# Editing a nanobody against a DUF1491 family protein

Target, a bacterial DUF1491 family protein (possibly one domain of it): MSDRLPVHIQIDAVLKKCTESGVFFYVPQRGDPHTGTILLKVSDTKGQCKLLSQMRDMDDNLTWFNVLGADIVADADADSYITQSKNIDPDQWIIEIEDASLQNPFDLG

Starting binder, a nanobody (VHH): QVQLVESGGGLVQAEGSLRLSCLVSGDIPSPYVLGWYRQAPGKQREFVARIFVNGNAEYADSVRGRFTISKDNSKKTLYLQMGSLQPEDTAVYYCRLISYRSYWGQGTQVTVSS

Computed backbone of the complex, before any changes:
């Protein structure tokens, strides 16, 4: 099948929108610009967050999934996973967003 | 890439037990979810159980309490312990790794006789 859009283009577009709307972000790890996966933490800055990645559903569509199997997780649990992931997968993009409403800027539907 | 090879299927009497294994090899993406699915003759493939990277598990209602999903990261193996088997559990069981891409095993037949 045809080539997909490089993932860094999607990331750059979303982060530009975050900048324009005053949403703080960090990129602790830049991954492979073409094929890297995205690990997204959205923190309420009060100890809770969502930890998300894109995964295939039953119909083979990409959807945002809770990586740890729960909608809301403690920052400590998410940070522990992120630390392990950096040691294992250097091609993965890791992006952290600060948003009190826990909105996923990649999925503003 | 990623390869999934199921084993442990077979013929078993009702109320019996069986353990399925799935060996996962290749360049495993992160994060991922591992799961078991099944397809009975003439029916659509259905979800059975899945396990997240932190060990949390989810089950279909039809198998909750009878089946247990687990994994051994050192052996790169996913397991499904099936207990209290009934003829309705007869199906081809598939291992699946779900990430940005989805990968399926070839399937293993489980047949439960009355």
């Amino acid at each position: 099948m045809s080539d997909r859009l490089p993932v860094h283009i999607q990331i750059d577009a979303v982060l530009k929108k975050c900048t324009e709307s005053g949403v703080f972000f960090y990129v602790p790890q830049r991954g492979d610009p073409h094929t890297g996966t995205i690990l997204l933490k959205v923190s309420d800055t009060k100890g809770q967050c969502k930890l998300l990645s894109q995964m295939r559903d039953m119909d083979d569509n990409l959807t945002w999934f809770n990586v740890l199997g729960a909608d809301i997780v403690a920052d400590a649990d998410a940070d522990s996973y992120i630390t392990q992931s950096k040691n294992i997968d250097p091609d993965q993009w890791i992006i952290e967003i600060e948003d009190a409403s826990l909105q996923n800027p990649f999925d503003l539907g | 890439q990623v390869q999934l090879v199921e084993s442990g299927g077979g013929l078993v009497q009702a109320e019996g037990s069986l353990r399925l294994s799935c060996l996962v090899s290749g360049d495993i993406p992160s994060p991922y979810v591992l799961g078991w699915y099944r397809q009975a003759p003439g029916k659509q493939r259905e979800f059975v159980a899945r396990i997240f990277v932190n060990g949390n598990a989810e089950y279909a209602d039809s198998v909750r309490g009878r089946f247990t999903i687990s994994k051994d990261n050192s052996k790169k193996t996913l397991y499904l312990q099936m207990g209290s088997l009934q003829p309705e559990d007869t199906a081809v069981y598939y291992c699946r790794l779900i990430s940005y891409r989805s990968y399926w095993g070839q399937g293993t037949q489980v047949t439960v006789s009355s």

The site spans target strand residues S53 to D57, L62, F65 and N66, loop residues including R4, T37, M58, V67 to G69, D89 and Q92, and Y81 on a helix. Numbering runs sequentially along each chain, not by an antibody scheme.

Every structure here, and every verdict on whether binding rises, falls or holds, comes from computation rather than measurement. Each candidate edits the incumbent, the best design so far, and is compared with it.

## P31A

Q: Binder P31, in CDR1, rests against target S53, M55 and V67. What does alanine do here?

A: Predicted affinity is much lower, and no reliable pose emerges. Alanine probably gives up both the ring's packing and its restraint on the loop.

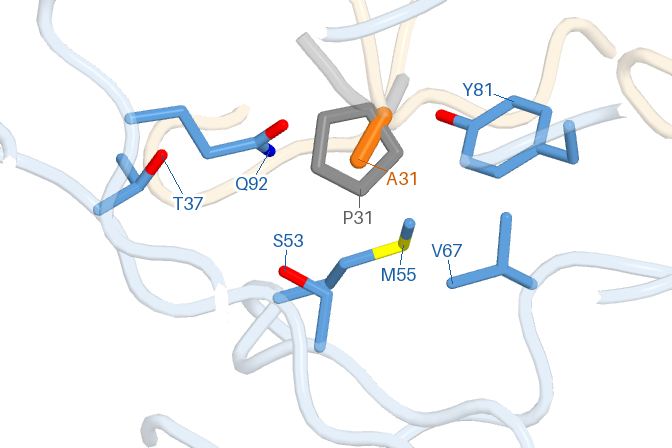
P31A near target S53, M55 and V67, with the old side chain gray, the new one orange and target residues blue. Throughout, dashed lines are the polar contacts of just the one model drawn; only those that persist from model to model count as bonds in the text.

## F52H and E58K

Q: In CDR2, binder F52 lies against target L68 and G69, while E58 grazes G69. How do histidine and lysine compare?

A: They give far lower predicted affinity and an uncertain pose. A more polar ring may suit this patch poorly, but the charge reversal could also contribute.

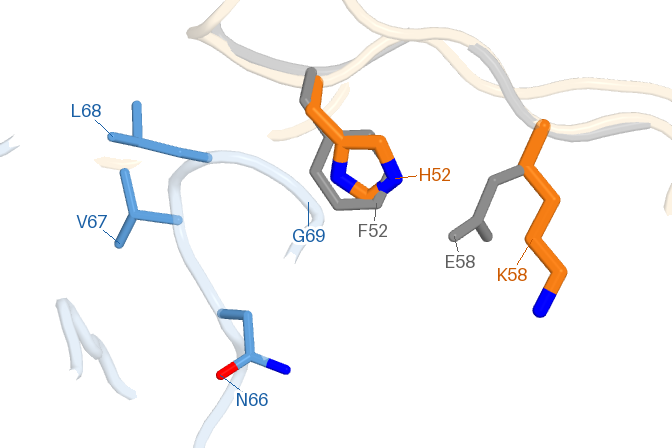
F52H and E58K, overlaid on the incumbent's pose, near target N66 to G69.

## P31Y and I98M

Q: Binder P31 touches target S53, M55 and V67, and I98, in CDR3, touches target R56. What follows from tyrosine and methionine?

A: Predicted affinity ends up much lower, without a dependable pose. Tyrosine may crowd the proline's space, though neither edit is isolated.

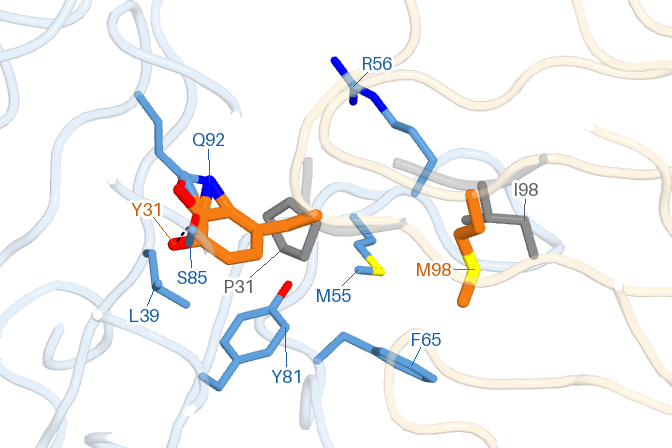
P31Y and I98M near target M55, R56 and Y81.

## P31F and I98L

Q: With the same starting contacts, what if these binder positions take phenylalanine and leucine?

A: Again predicted affinity is far lower and the pose unresolved. Removing the hydroxyl offers no rescue, consistent with trouble from bulk or from losing proline, although I98L may share responsibility.

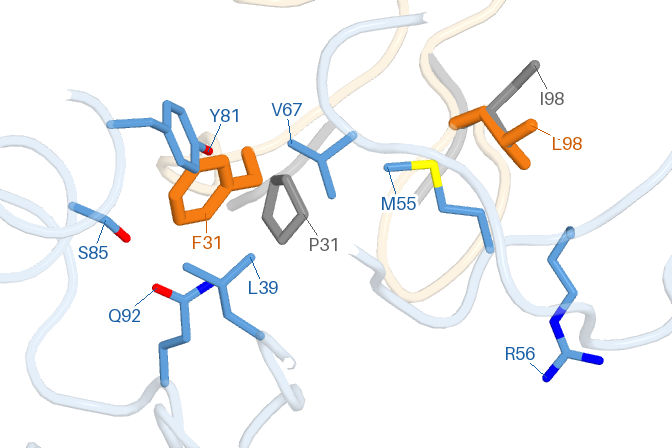
P31F and I98L, overlaid on the incumbent's pose, near target M55, R56 and V67.

## Y32I and N54F

Q: Binder Y32 brushes target M55, while N54, in CDR2, touches target L68 and hydrogen-bonds to its backbone. What happens with two hydrophobic replacements?

A: The pair has much lower predicted affinity and no trustworthy pose. Phenylalanine cannot make asparagine's hydrogen bond, a plausible cost that cannot be separated from Y32I.

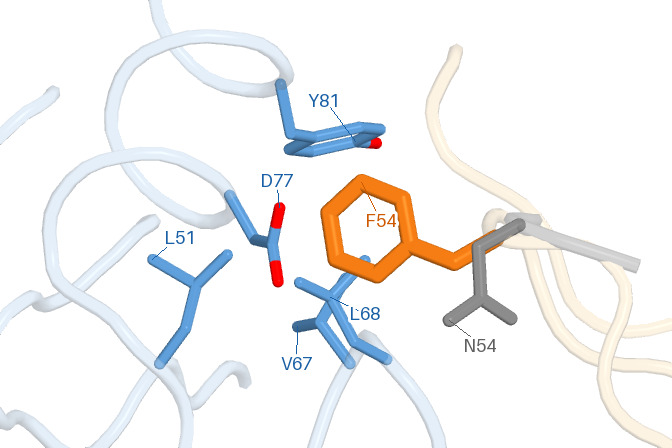
N54F, overlaid on the incumbent's pose, near target V67, L68 and Y81.

## F52L

Q: How does leucine alone compare with binder F52 against target L68 and G69?

A: Predicted affinity is far lower, and the binder is not placed with confidence. Hydrophobicity seems insufficient; the flat ring may fit especially well beside glycine's exposed backbone.

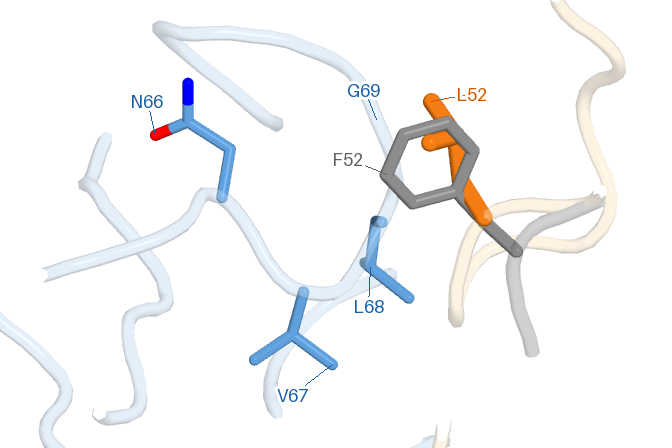
F52L, overlaid on the incumbent's pose, near target N66 to G69.

## P31V

Q: Valine is close to proline in size. What does it do in place of binder P31, against target S53, M55 and V67?

A: It leaves predicted affinity lower, though less drastically than alanine. The pose is still uncertain. Valine may restore some packing without proline's backbone constraint.

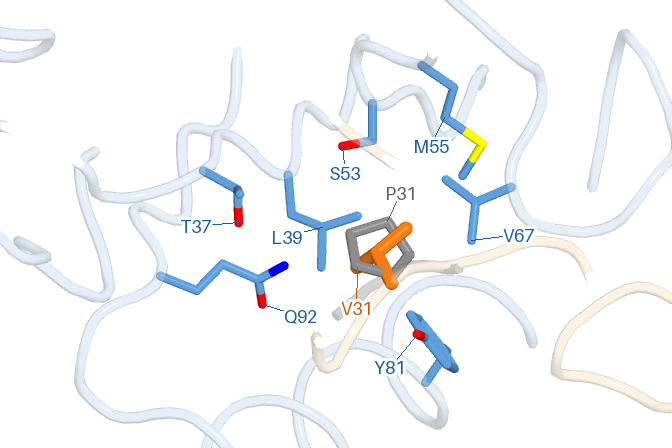
P31V near target S53, M55 and V67.

## Y32V

Q: Binder Y32, in CDR1, has only glancing contact with target M55. What does valine change?

A: Predicted affinity is higher, and this candidate becomes the incumbent. V32 still only grazes M55, so the effect is probably indirect, perhaps a resettling of the loops.

Binder S30 gains a backbone hydrogen bond to target D89, F52 reaches target V67, and V53 pairs backbones with V67. Binder S30 loses its bond to target Y81, and Y100 its contact with target T37.

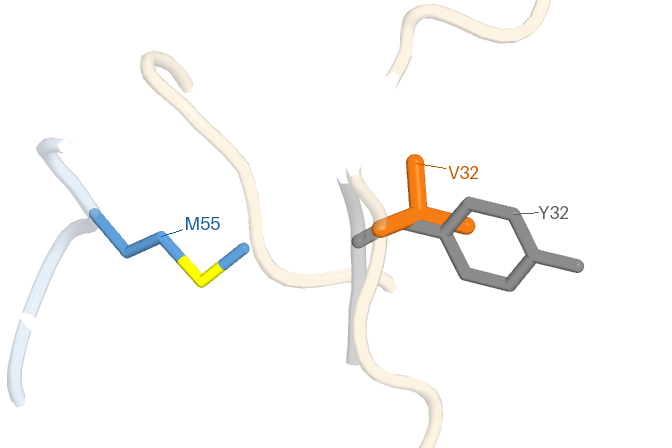
Y32V near target M55.

## R96E

Q: Binder R96, in CDR3, hydrogen-bonds to the backbone of target D57. What does reversing its charge do?

A: The result is much lower predicted affinity, with no convincing pose. Glutamate cannot donate that bond and may also be repelled by the aspartate.

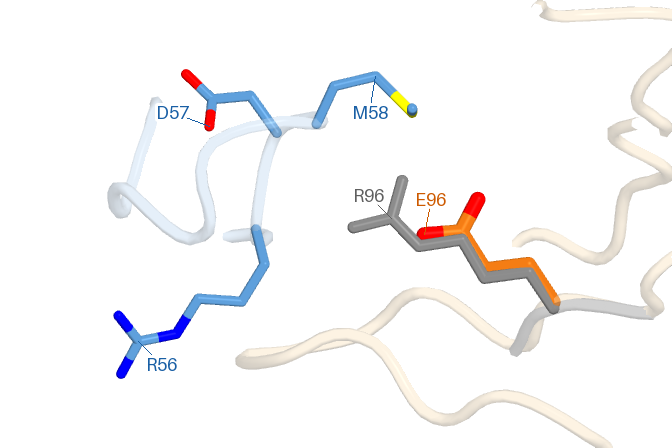
R96E, overlaid on the incumbent's pose, near target R56, D57 and M58.

## S30K

Q: Binder S30, in CDR1, makes backbone hydrogen bonds with target T37, D89 and Q92 and nestles against D89. How does lysine fare beside that acid?

A: Predicted affinity is far lower and the pose doubtful. Despite the complementary charge, a long side chain may prevent the close approach those bonds need.

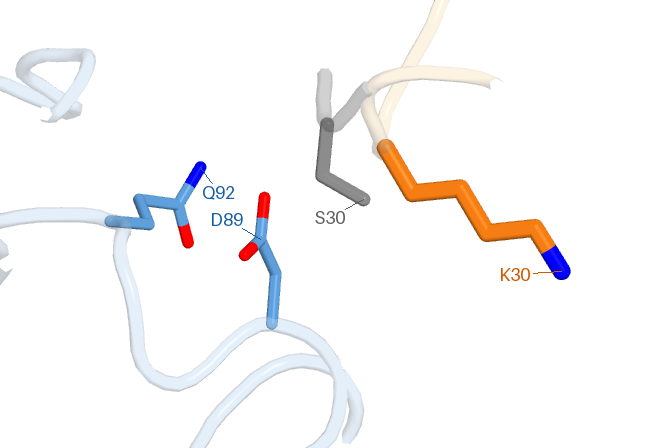
S30K, overlaid on the incumbent's pose, near target D89 and Q92.

## V33I

Q: Binder V33, in CDR1, contacts target M55 and F65 in the incumbent. What does one more carbon do?

A: Isoleucine gives higher predicted affinity and joins V32 in the incumbent. It keeps M55 but loses F65, so the contacts do not explain the gain. A snugger fit against methionine is one possibility.

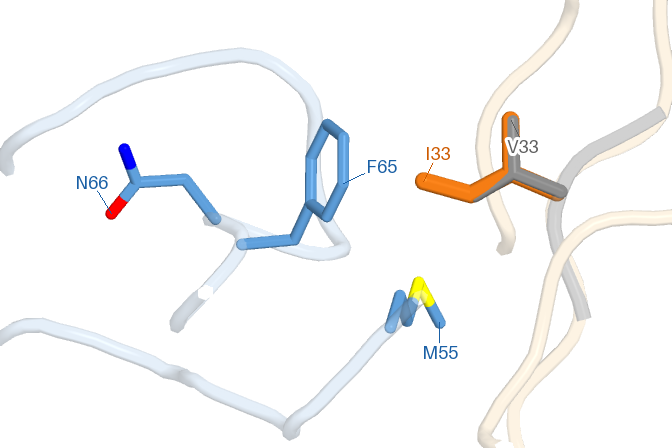
V33I near target M55, F65 and N66.

## I98Q and Y100L

Q: Binder I98 now leans on target M55. Binder Y100 touches target R4 and L62, hydrogen-bonds to R4, and makes a backbone bond with target R56. What do glutamine and leucine bring?

A: Predicted affinity is much higher, and both edits carry forward. Q98 keeps M55 and adds a hydrogen bond to the R56 backbone. L100 retains its backbone bond and packs against target R4 and T37, giving up L62 and the bond to R4.

Binder R96 also gains a bond to the R56 backbone, while binder V53 and S102 lose contact with target L68 and R56, respectively. Better hydrogen bonding along this strand may explain the gain, but neither edit can claim it alone.

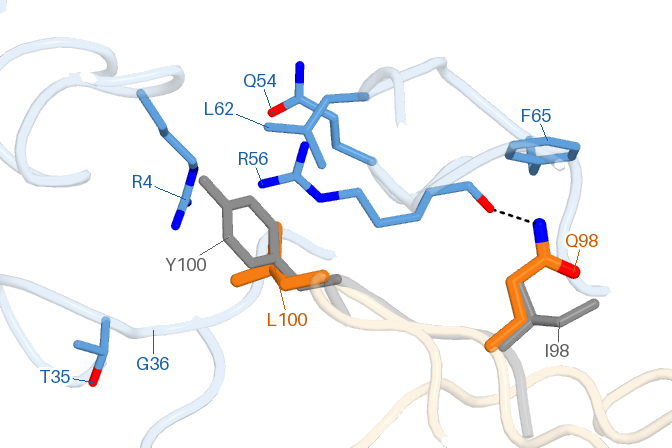
I98Q and Y100L near target R4, R56 and L62.

## F52N

Q: Binder F52 now covers target V67, L68 and G69. What about asparagine?

A: Predicted affinity comes out far lower, with no secure pose. Like leucine, a small amide probably cannot replace the ring's broad packing surface.

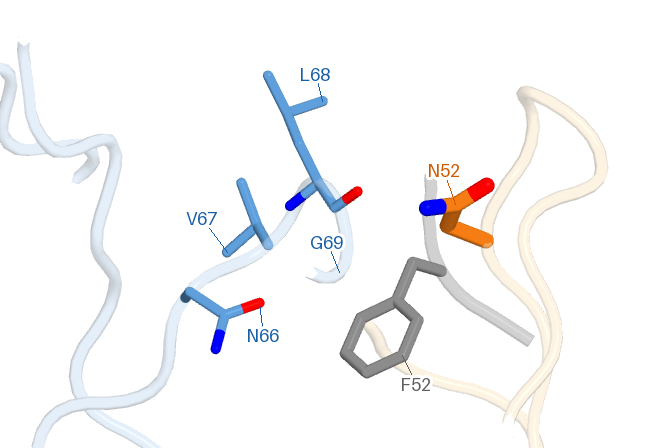
F52N, overlaid on the incumbent's pose, near target N66 to G69.

## V53I

Q: Binder V53, in CDR2, pairs backbones with target V67 and touches V67 and Y81. What does isoleucine do?

A: Predicted affinity is lower. I53 keeps those contacts and adds target L68, but binder P31 loses contact with target Y81. The extra bulk may disturb neighboring packing.

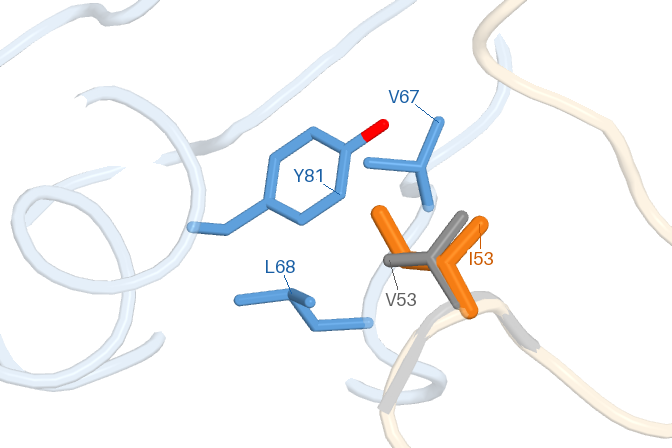
V53I near target V67, L68 and Y81.

## S30H and P31A

Q: Binder S30 bonds to target T37, D89 and Q92, and P31 sits against target S53, M55, V67 and Y81. How do histidine and alanine perform together?

A: They yield much lower predicted affinity and no reliable pose. P31A was already costly alone, so histidine's own effect remains unknown.

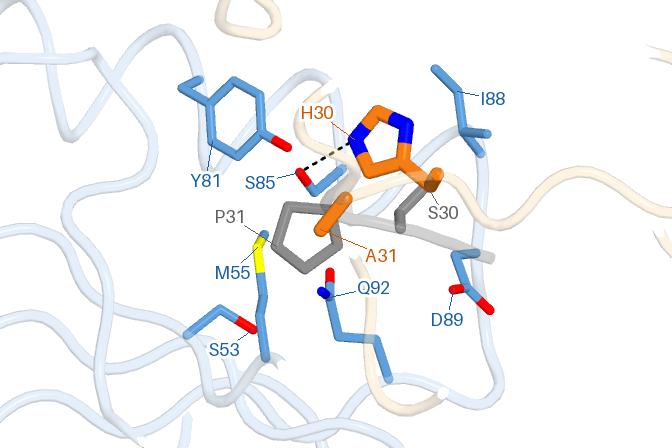
S30H and P31A near target M55, Y81, D89 and Q92.

## V53A

Q: What if binder V53, against target V67 and Y81, shrinks to alanine?

A: This candidate has lower predicted affinity. The backbone bond and Y81 contact survive, and binder I33 gains target F65, but packing on V67 disappears. With isoleucine also worse, valine appears to be the best-fitting size.

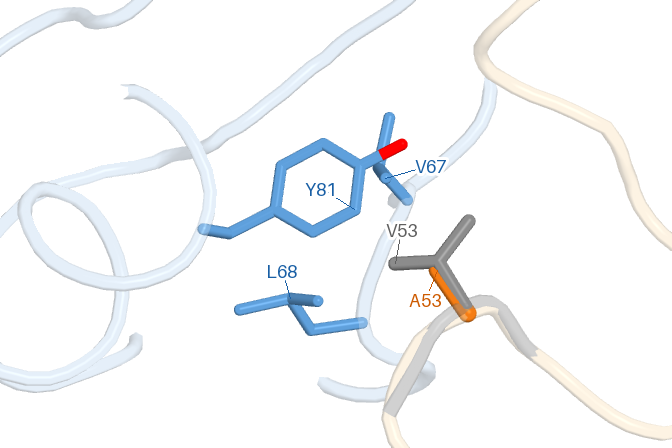
V53A near target V67, L68 and Y81.

## F52W and N54F

Q: Binder F52 covers target V67 to G69, and N54 touches L68 and bonds to its backbone. What do tryptophan and phenylalanine do?

A: Predicted affinity is far lower. W52 keeps its packing and hydrogen-bonds to target N66, including its backbone, while F54 touches target L68 and Y81. Binder S30 gains a bond to Y81, and L100 reaches target Q54.

However, the backbone bonds to target L68 from position 54 and to V67 from binder V53 vanish, as does binder P31's contact with Y81. These losses may outweigh the additions, though neither edit is tested alone.

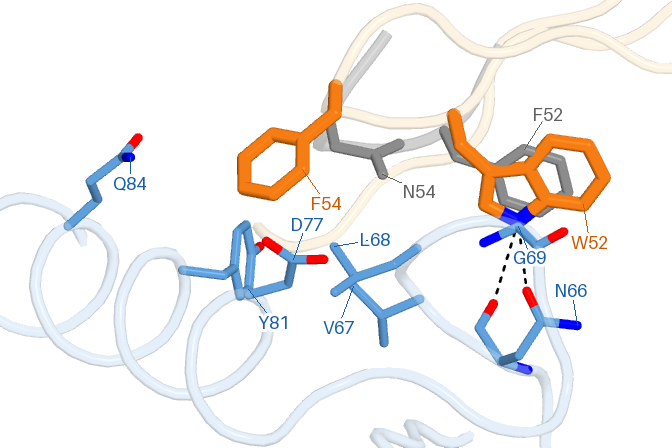
F52W and N54F near target N66, V67, L68 and Y81.

## What this target wants

The best design carries Y32V, V33I, I98Q and Y100L, with a confidently modelled interface and much higher predicted affinity than the start.

Its sequence: QVQLVESGGGLVQAEGSLRLSCLVSGDIPSPVILGWYRQAPGKQREFVARIFVNGNAEYADSVRGRFTISKDNSKKTLYLQMGSLQPEDTAVYYCRLQSLRSYWGQGTQVTVSS

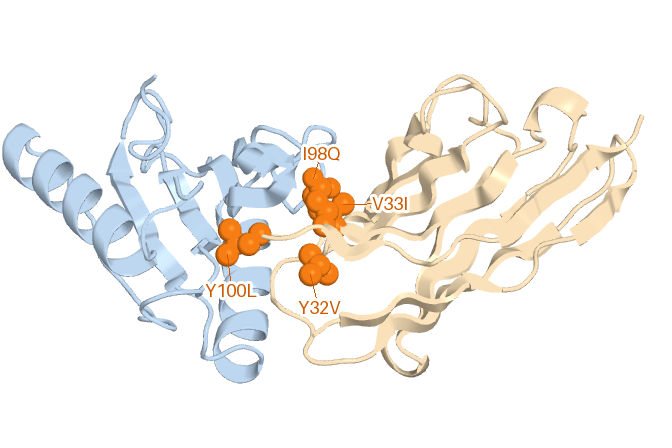
The final complex, with the target pale blue, the binder pale orange and side chains that differ from the start as orange spheres.

In CDR1, the predictions favor small serine at 30 beside target D89 and Q92, proline at 31 against target M55 and V67, valine over tyrosine at 32, and isoleucine at 33 against M55. In CDR2, they favor phenylalanine at 52 over target V67 to G69, valine at 53, and probably asparagine at 54 for the L68 backbone.

In CDR3, they favor hydrogen bonding to the backbone of target R56 and D57, supplied by binder R96, Q98 and the main chain of S99 and L100. Q98 and L100 are supported only as a pair.

The predictions argue against replacing binder P31 or F52, resizing V53, putting lysine at 30 or an acid at 96, and trading backbone hydrogen bonds for aromatic bulk.